# Designing a nanobody against a YchJ-like protein

The target is a bacterial protein containing a YchJ-like middle NTF2-like domain, and the sequence used here may be just one domain of it.

Target sequence: MRTASTAERLMRSRFSAFAVHDAAYLLRSWHPSTRPEEIDFDPRLRWTRLEILGTTDGTPFHTEGTVEFRAHYTVRGEEGSQHENSRFARVDGAWVYVDAME

The binder is a 124-residue nanobody that starts as: QVQLVESGGGLVQAGGSLRLSCAASRRTISNYDMAWFRQAPGKEREFVAKINFRGDSTTYGDSVKGRFTISRDKGKNTVYLQMDSLKPEDTAVYYCAAGPYGLRDNREHLFGYWGQGTQVTVSS

Folding the sequences together gives this model.
């Protein structure tokens, strides 16, 4: 967790955490100002695939970065996807997710 | 599993107002994006409004934009729909729904928890 070297690596680990319903990991890797109080996973929603479309900054030498991605899911067998450009930042040296850019 | 119960429906004359409530139990509404849908007789269920899990972003269907306001009260674990300038076309059963936060997709299939609905009838 605190060893993620880039924003992109953090994004990939968080996608895996959503897929396996690891609420503790997701909450630890979420910026305090935007973090939900708890996470309730809908058992009918399945995250299936993550495509990284691009990044800005977010290297081991940066303190902020963005990751643009398309995350694929199914709900009751129907496919969907969410396209998002997400902001990441360091808090106490560790990369965390902040929010989606407009 | 969150449980949702709508109330506040009824009969109102065109131009009037109603406020619907959706009381949630067993889980806090801060776990979900919360929405209202409606279904008129013989029609498909239609998206009306959504408020995100933090309460700081709202989305409205085109037919209600400017007339309806979704809001929430975390302390009462309740979501509201204020309906102003009601028209006969707003006559429908109104449903409260809860879904996963962070998705911009407003299709009803993404909302996993539903109330039983409350009837709103707008007379001309």

Both chains are numbered sequentially, without an antibody numbering scheme. The site on the target combines an acidic loop carrying E37, E38, D40 and D42 with strands that present the greasy side chains of L45, W47, Y73 and V75, along with polar Q82.

All structures and binding outcomes here are computed predictions, with no measured affinities behind them. Each variant is made from the best design so far, called the parent sequence, and compared with it.

1. What does H109→L, in the binder's CDR3 loop, do? Predicted binding is greatly improved, and this variant becomes the parent sequence. Histidine only grazes target V75 and E78, whereas leucine settles against both, probably because it suits the valine and the carbon stem of the glutamate. Elsewhere, binder R54 gains a hydrogen bond to the backbone of target S33, and binder D105 now rests against target Y73.

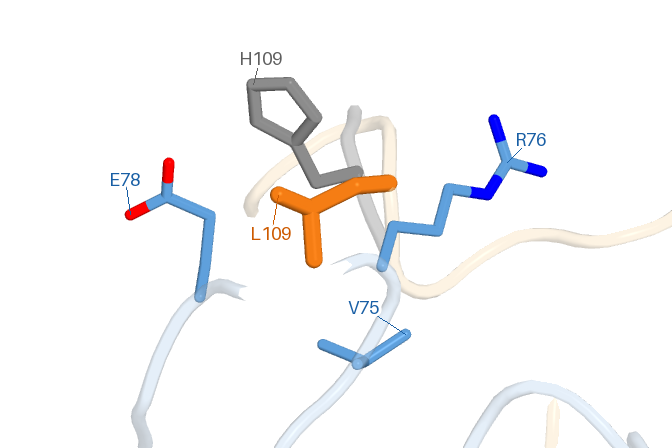
H109→L with target V75, R76 and E78; in close-ups the old side chain is gray, the new one orange and target residues blue. Here and below, any dashes link polar atoms that lie close in one sampled model; the text goes by what most predictions agree on, which may be fewer bonds.

2. How does R107→K, also in CDR3, fare? It scores far below the parent sequence and is dropped. Arginine hydrogen-bonds to the backbone of target E79, while lysine merely brushes target Y73. Binder D105 loses its hold on that tyrosine and binder L110 leaves target V75, although binder R104 picks up target E84. Positive charge alone seems insufficient here.

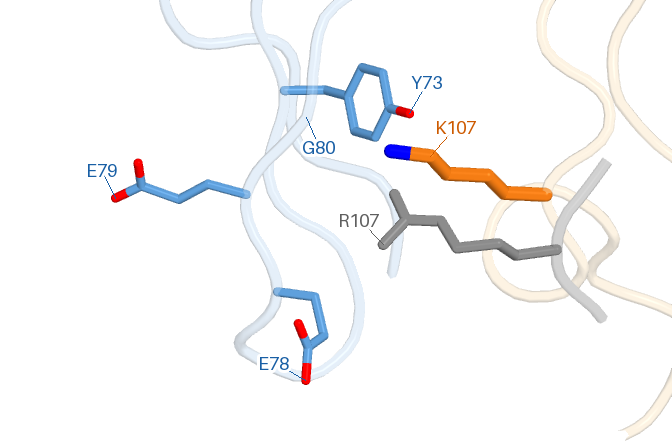
R107→K with target Y73, E78, E79 and G80.

3. What follows from T28→S/L110→I, in CDR1 and CDR3? The variant is predicted to bind more tightly, and both edits are carried forward. Serine skims target E37 as threonine does, and isoleucine lies against target Y73 and V75 as leucine does. The backbone of binder L109 gains a hydrogen bond to target R76, suggesting a subtle loop adjustment, but neither edit can be credited alone.

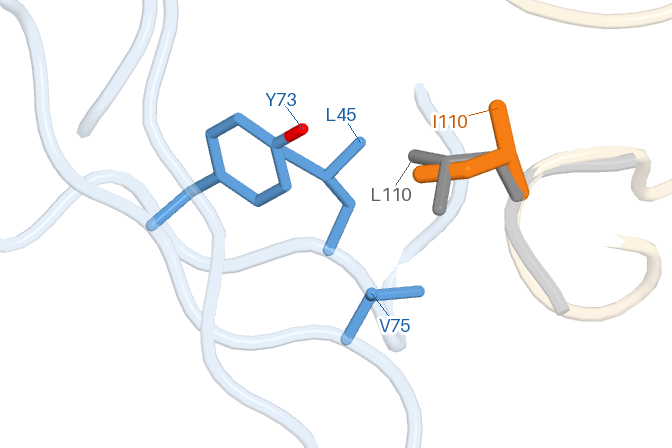
L110→I with target L45, Y73 and V75.

4. What happens with L103→W in CDR3? This edit is predicted to weaken binding sharply, so leucine stays. Leucine nestles against target W47 and Q82. Tryptophan keeps W47 and reaches target L45 and Y73, but gives up Q82. Its large rings may fit this spot poorly despite touching more hydrophobic residues.

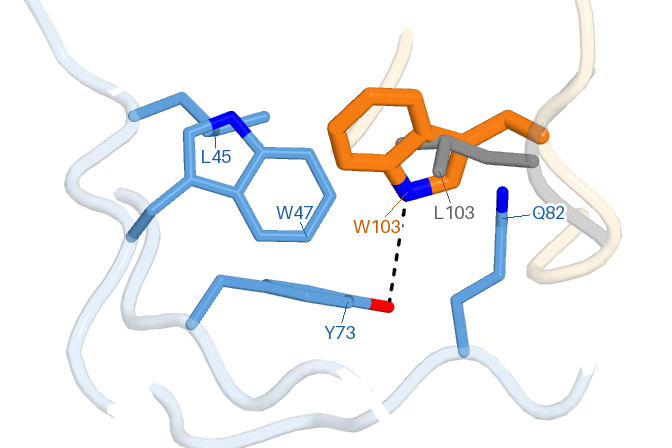
L103→W with target L45, W47, Y73 and Q82.

5. And L103→F, at the same position? Predicted binding is reduced, though less severely, and the parent sequence stands. Phenylalanine likewise trades target Q82 for L45 and Y73 while keeping W47, and the backbone bond from binder L109 to target R76 disappears. Both results suggest that leucine's shape fits better than an aromatic ring.

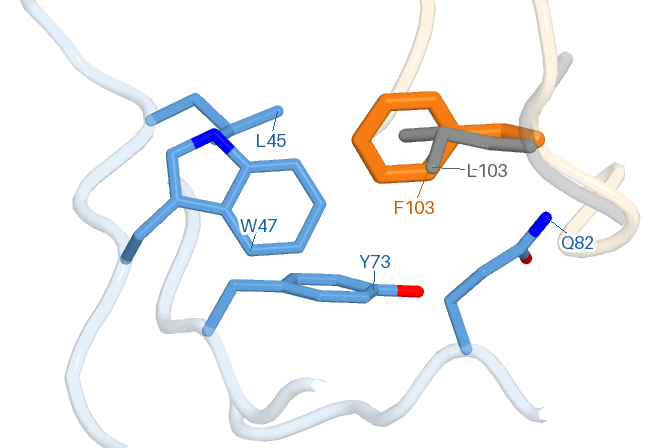
L103→F with target L45, W47, Y73 and Q82.

6. Where does F53→W/Y101→E, in CDR2 and CDR3, land? It scores far below the parent sequence and is set aside. Before the edits, binder F53 leans on target P36, and binder Y101 on target W30, P36 and I39. The variant cannot be placed reliably on the target, so its contacts are unknown. Putting a negative charge among nonpolar residues near an acidic loop is a plausible cost, but the larger ring at 53 could also matter.

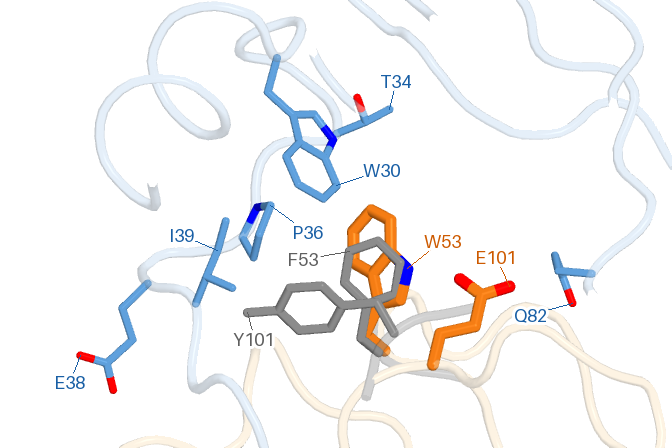
F53→W/Y101→E laid onto the earlier design's pose, with target W30, T34, P36, E38, I39 and Q82.

7. What is the effect of G112→L in CDR3? It is predicted to strengthen binding and joins the parent sequence. Glycine, having no side chain, hardly reaches target D42 and R76. Leucine lies against target D42 and R44, presumably covering the carbon portions of these charged residues. The backbone hydrogen bond of binder L109 also switches from target R76 to R44.

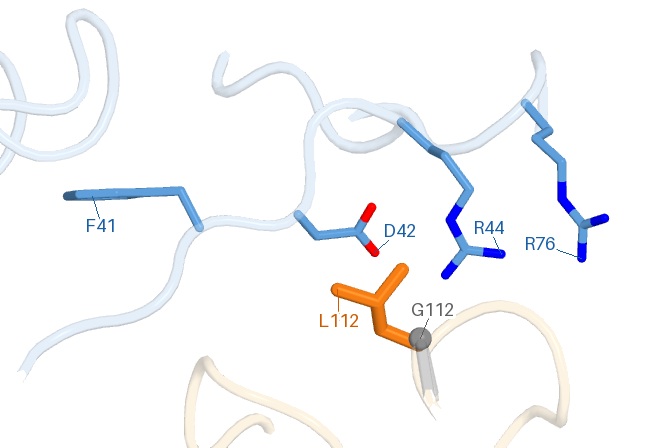
G112→L with target F41, D42, R44 and R76.

8. How does the CDR3 pair L103→V/L109→H compare? The variant is predicted to bind much worse, and neither edit is kept. The shorter valine retains target W47 and Y73 but misses Q82. Histidine keeps target V75, loses E78 and shifts its backbone bond from target R44 to R76. Binder R107 loses its bond to target E79 and binder Y113 its packing with target D40, while binder I110 gains target V75. Either edit, or both, could be responsible.

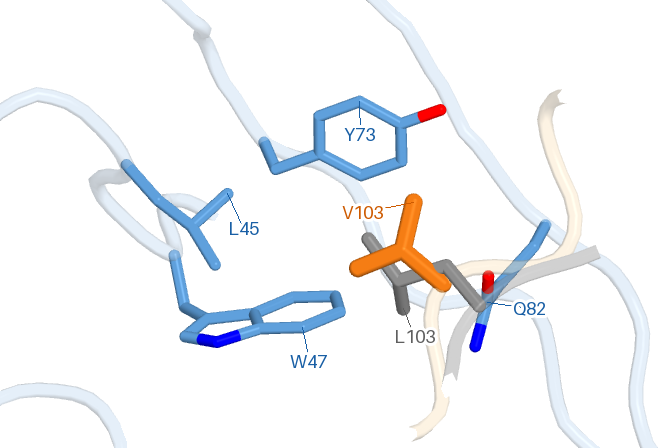
L103→V with target L45, W47, Y73 and Q82.

9. What about I110→L/L112→N, both in CDR3? Predicted binding is reduced, leaving the parent sequence in place. Binder residue 110 moves from target Y73 to V75, and asparagine at 112 keeps target D42 but not R44. Binder L103 also parts from target Y73. Thinner packing may explain the result, though the edits cannot be separated.

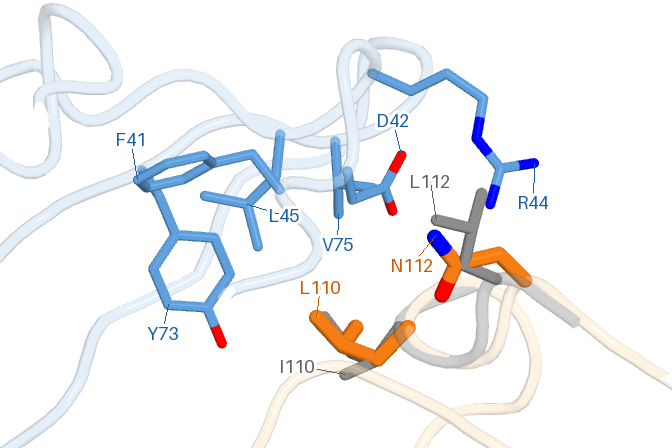
I110→L/L112→N with target F41, D42, R44, L45, Y73 and V75.

10. What does I110→R/L112→P do at those positions? This variant scores far below the parent sequence and is discarded. Arginine keeps target Y73, adds L45 and hydrogen-bonds to target Q82. Proline holds target D42 but loses R44, and binder L103 again loses target Y73. A charge on a greasy patch or proline's constraint on the backbone might outweigh the new contacts.

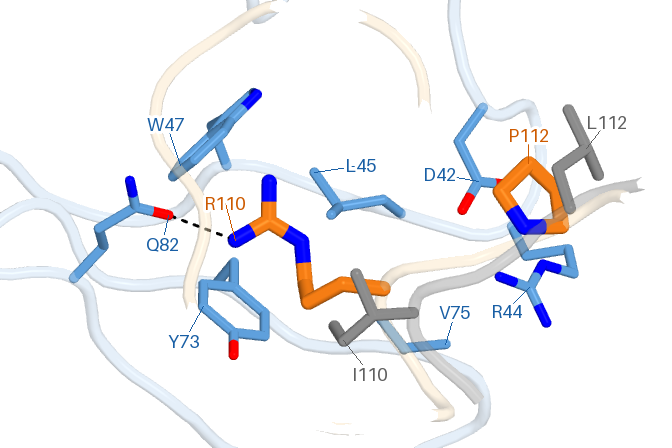
I110→R/L112→P with target D42, R44, L45, W47, Y73, V75 and Q82.

11. How does R107→K behave in the current CDR3? It is again predicted to weaken binding greatly, and arginine remains. The bond to the backbone of target E79 vanishes, and lysine finds no stable partner. A new salt bridge between binder K74 and target E37 does not make up the difference. Arginine's longer reach and broad hydrogen-bonding tip probably matter here.

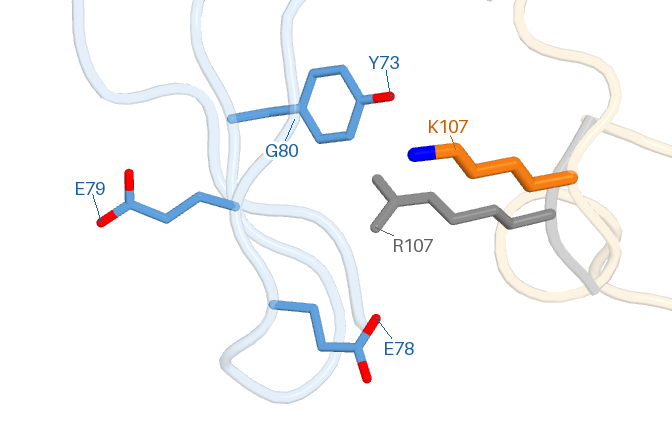
R107→K with target Y73, E78, E79 and G80.

12. What comes of L109→H on its own in CDR3? The variant is predicted to bind more weakly, so leucine is retained. Both residues touch target V75 and E78 and bond through their backbone to target R44, and binder I110 even gains target V75. The contacts therefore do not explain the drop. It is milder than in variant 8, which implies that L103→V adds a cost there.

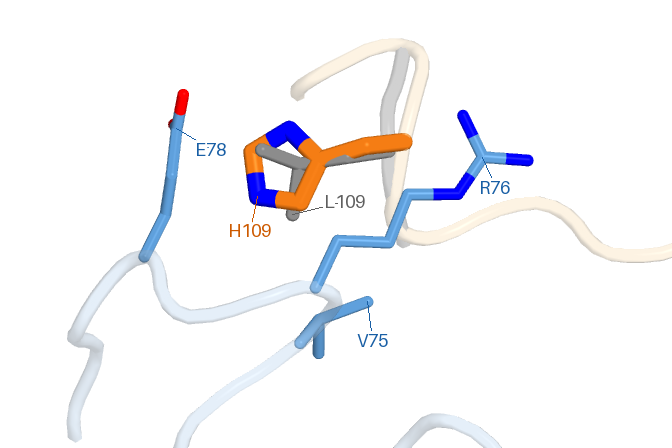
L109→H with target V75, R76 and E78.

13. How does R27→M/S28→Q, in CDR1, turn out? It scores below the parent sequence and is not adopted. Binder R27 lies along target E38 and D40, forming salt bridges with them, while binder S28 skims target E37. Neither replacement makes a lasting contact. Packing also lapses between binder L103, L112 and Y113 and target Y73, R44 and D40, respectively. Lost charge pairing is a likely cause, although the edit at 27 is not isolated.

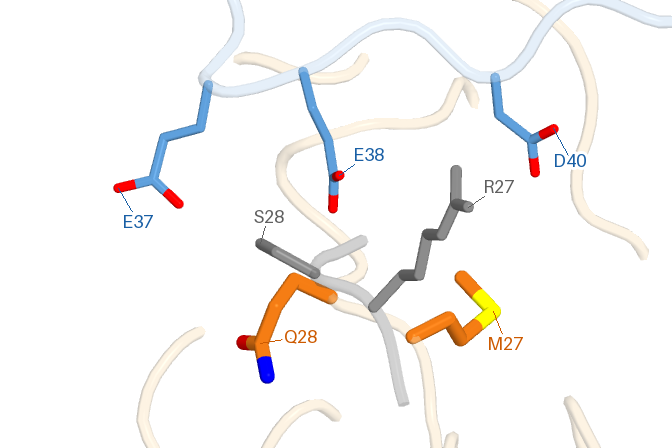
R27→M/S28→Q with target E37, E38 and D40.

14. What does R104→N in CDR3 bring? Predicted binding is greatly reduced, and the edit is dropped. The residue's backbone hydrogen bond to target Q82 survives, so local contacts offer little explanation. Farther off, binder I110 gains target V75, but binder R54 and Y113 stop packing against target T34 and D40, and binder L109 loses its bond to target R44. Arginine may help position the binder indirectly.

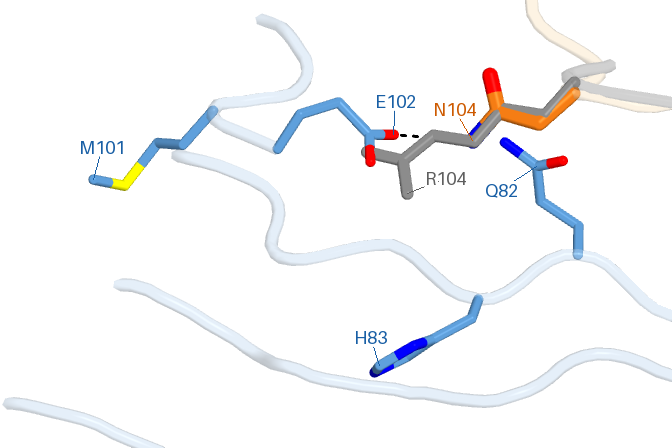
R104→N with target Q82, H83, M101 and E102.

15. And R104→H, at the same spot? This variant is predicted to bind worse, so arginine stays. Histidine preserves the backbone bond to target Q82, presses against that residue and adds a hydrogen bond to the backbone of target H83. Meanwhile, binder N31 loses its bond to the backbone of target E37. These mixed changes give no clear reason for the decline.

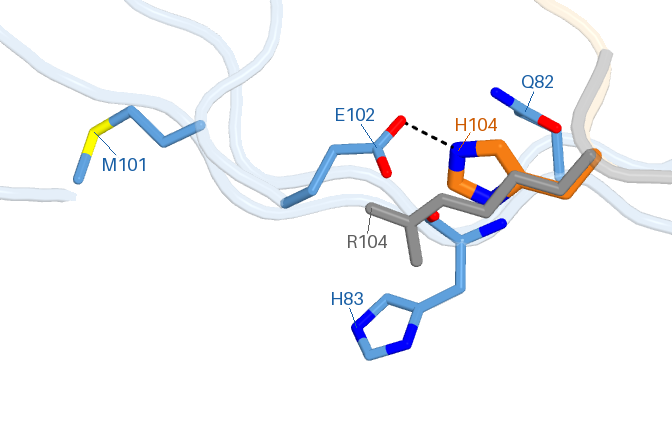
R104→H with target Q82, H83, M101 and E102.

16. What results from Y101→W in CDR3? Predicted binding is reduced, and tyrosine is kept. In the current parent sequence, tyrosine sits among target F18, F41, D42, L45 and W47 and hydrogen-bonds to the D42 backbone. Tryptophan meets only target F18 and W30, and binder N31 loses its bond to target E37. The pocket appears to suit a single ring tipped with a hydroxyl.

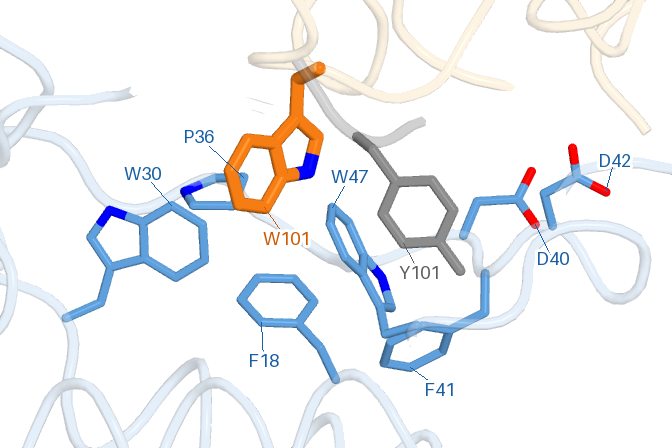
Y101→W with target F18, W30, P36, D40, F41, D42 and W47.

17. Where does R107→G leave the design? The CDR3 variant scores far below the parent sequence and goes no further. Glycine removes the side chain that bonds to the backbone of target E79, and no dependable arrangement of the complex emerges. Together with the lysine variants, this points to a preference for arginine, though added loop flexibility may contribute.

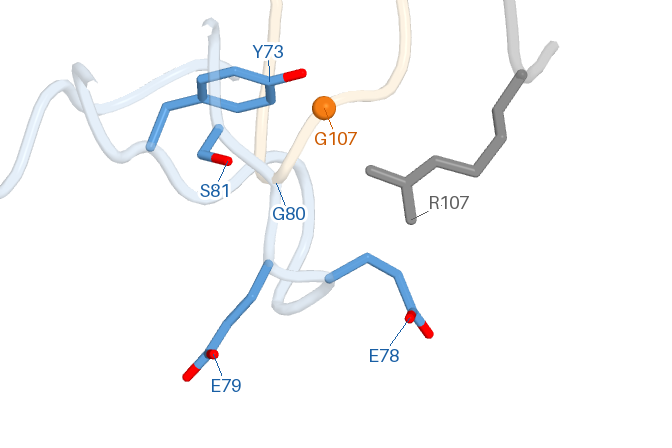
R107→G laid onto the earlier design's pose, with target Y73, E78, E79, G80 and S81.

18. How does S57→G in CDR2 fare? Predicted binding is essentially unchanged, and the parent sequence stays as it is. Serine only grazes target E102, and glycine has no persistent contact, so there is probably little to lose at this edge of the interface.

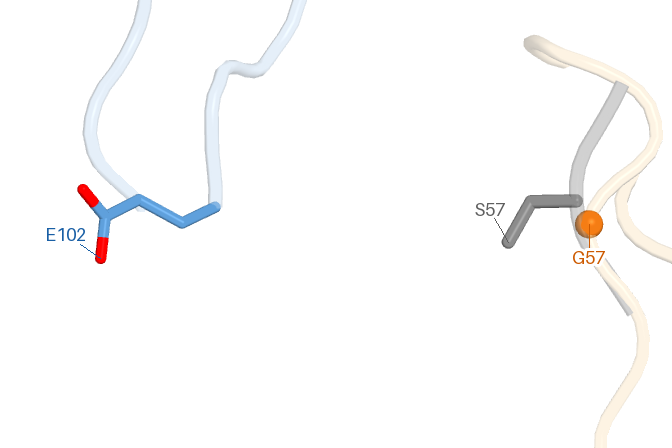
S57→G with target E102.

19. What does L103→S do in CDR3? The variant is predicted to bind much more weakly and is not kept. Leucine fits against target W47, Y73 and Q82, whereas serine scarcely reaches Q82. Neighbouring binder R104 also loses its backbone bond to that glutamine. A small polar side chain probably leaves the aromatic patch uncovered and the adjacent backbone less supported.

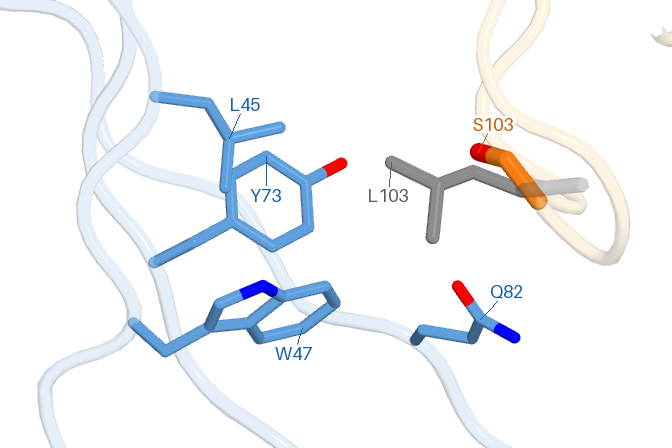
L103→S with target L45, W47, Y73 and Q82.

The best design overall is variant 7, which carries T28→S/H109→L/L110→I/G112→L. It is predicted to bind far better than the starting nanobody, and its interface is modelled with confidence.

Final sequence: QVQLVESGGGLVQAGGSLRLSCAASRRSISNYDMAWFRQAPGKEREFVAKINFRGDSTTYGDSVKGRFTISRDKGKNTVYLQMDSLKPEDTAVYYCAAGPYGLRDNRELIFLYWGQGTQVTVSS

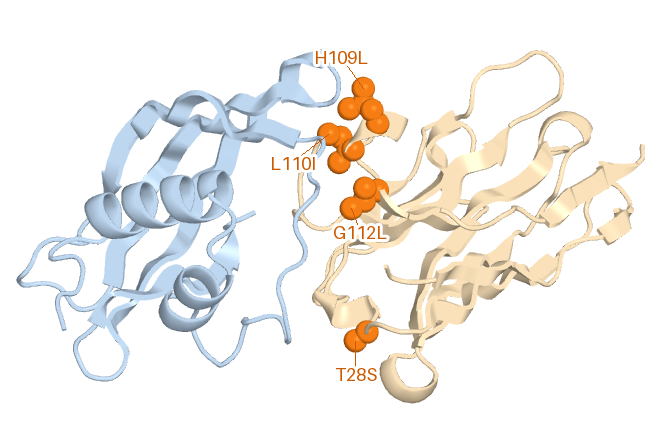
The whole final complex, with the target pale blue, the binder pale orange and the side chains that differ from the start as orange spheres.

For this target, the predictions favor a CDR3 that presents medium-sized aliphatic side chains. Binder L103 covers target W47, Y73 and Q82, binder L109 meets target V75 and E78, and binder L112 lies against target D42 and R44. Binder I110 rests on target Y73, although it is only ever changed alongside another residue.

Around this core, the predictions favor tyrosine at binder 101 for the pocket by target F18 and F41, and arginine at binder 107 for the backbone of target E79. Arginine is also preferred at binder 104, for less obvious reasons. In CDR1, binder R27 offers positive charge to target E38 and D40, while binder N31 and Y32, neither of them edited, hydrogen-bond to the same acidic loop.

On the binder, the predictions argue against aromatic or smaller residues at 103, histidine at 109, tryptophan at 101, asparagine or histidine at 104, and lysine or glycine at 107. Keeping a charge or adding contacts does not by itself protect predicted binding; the side chain's shape appears to matter as well.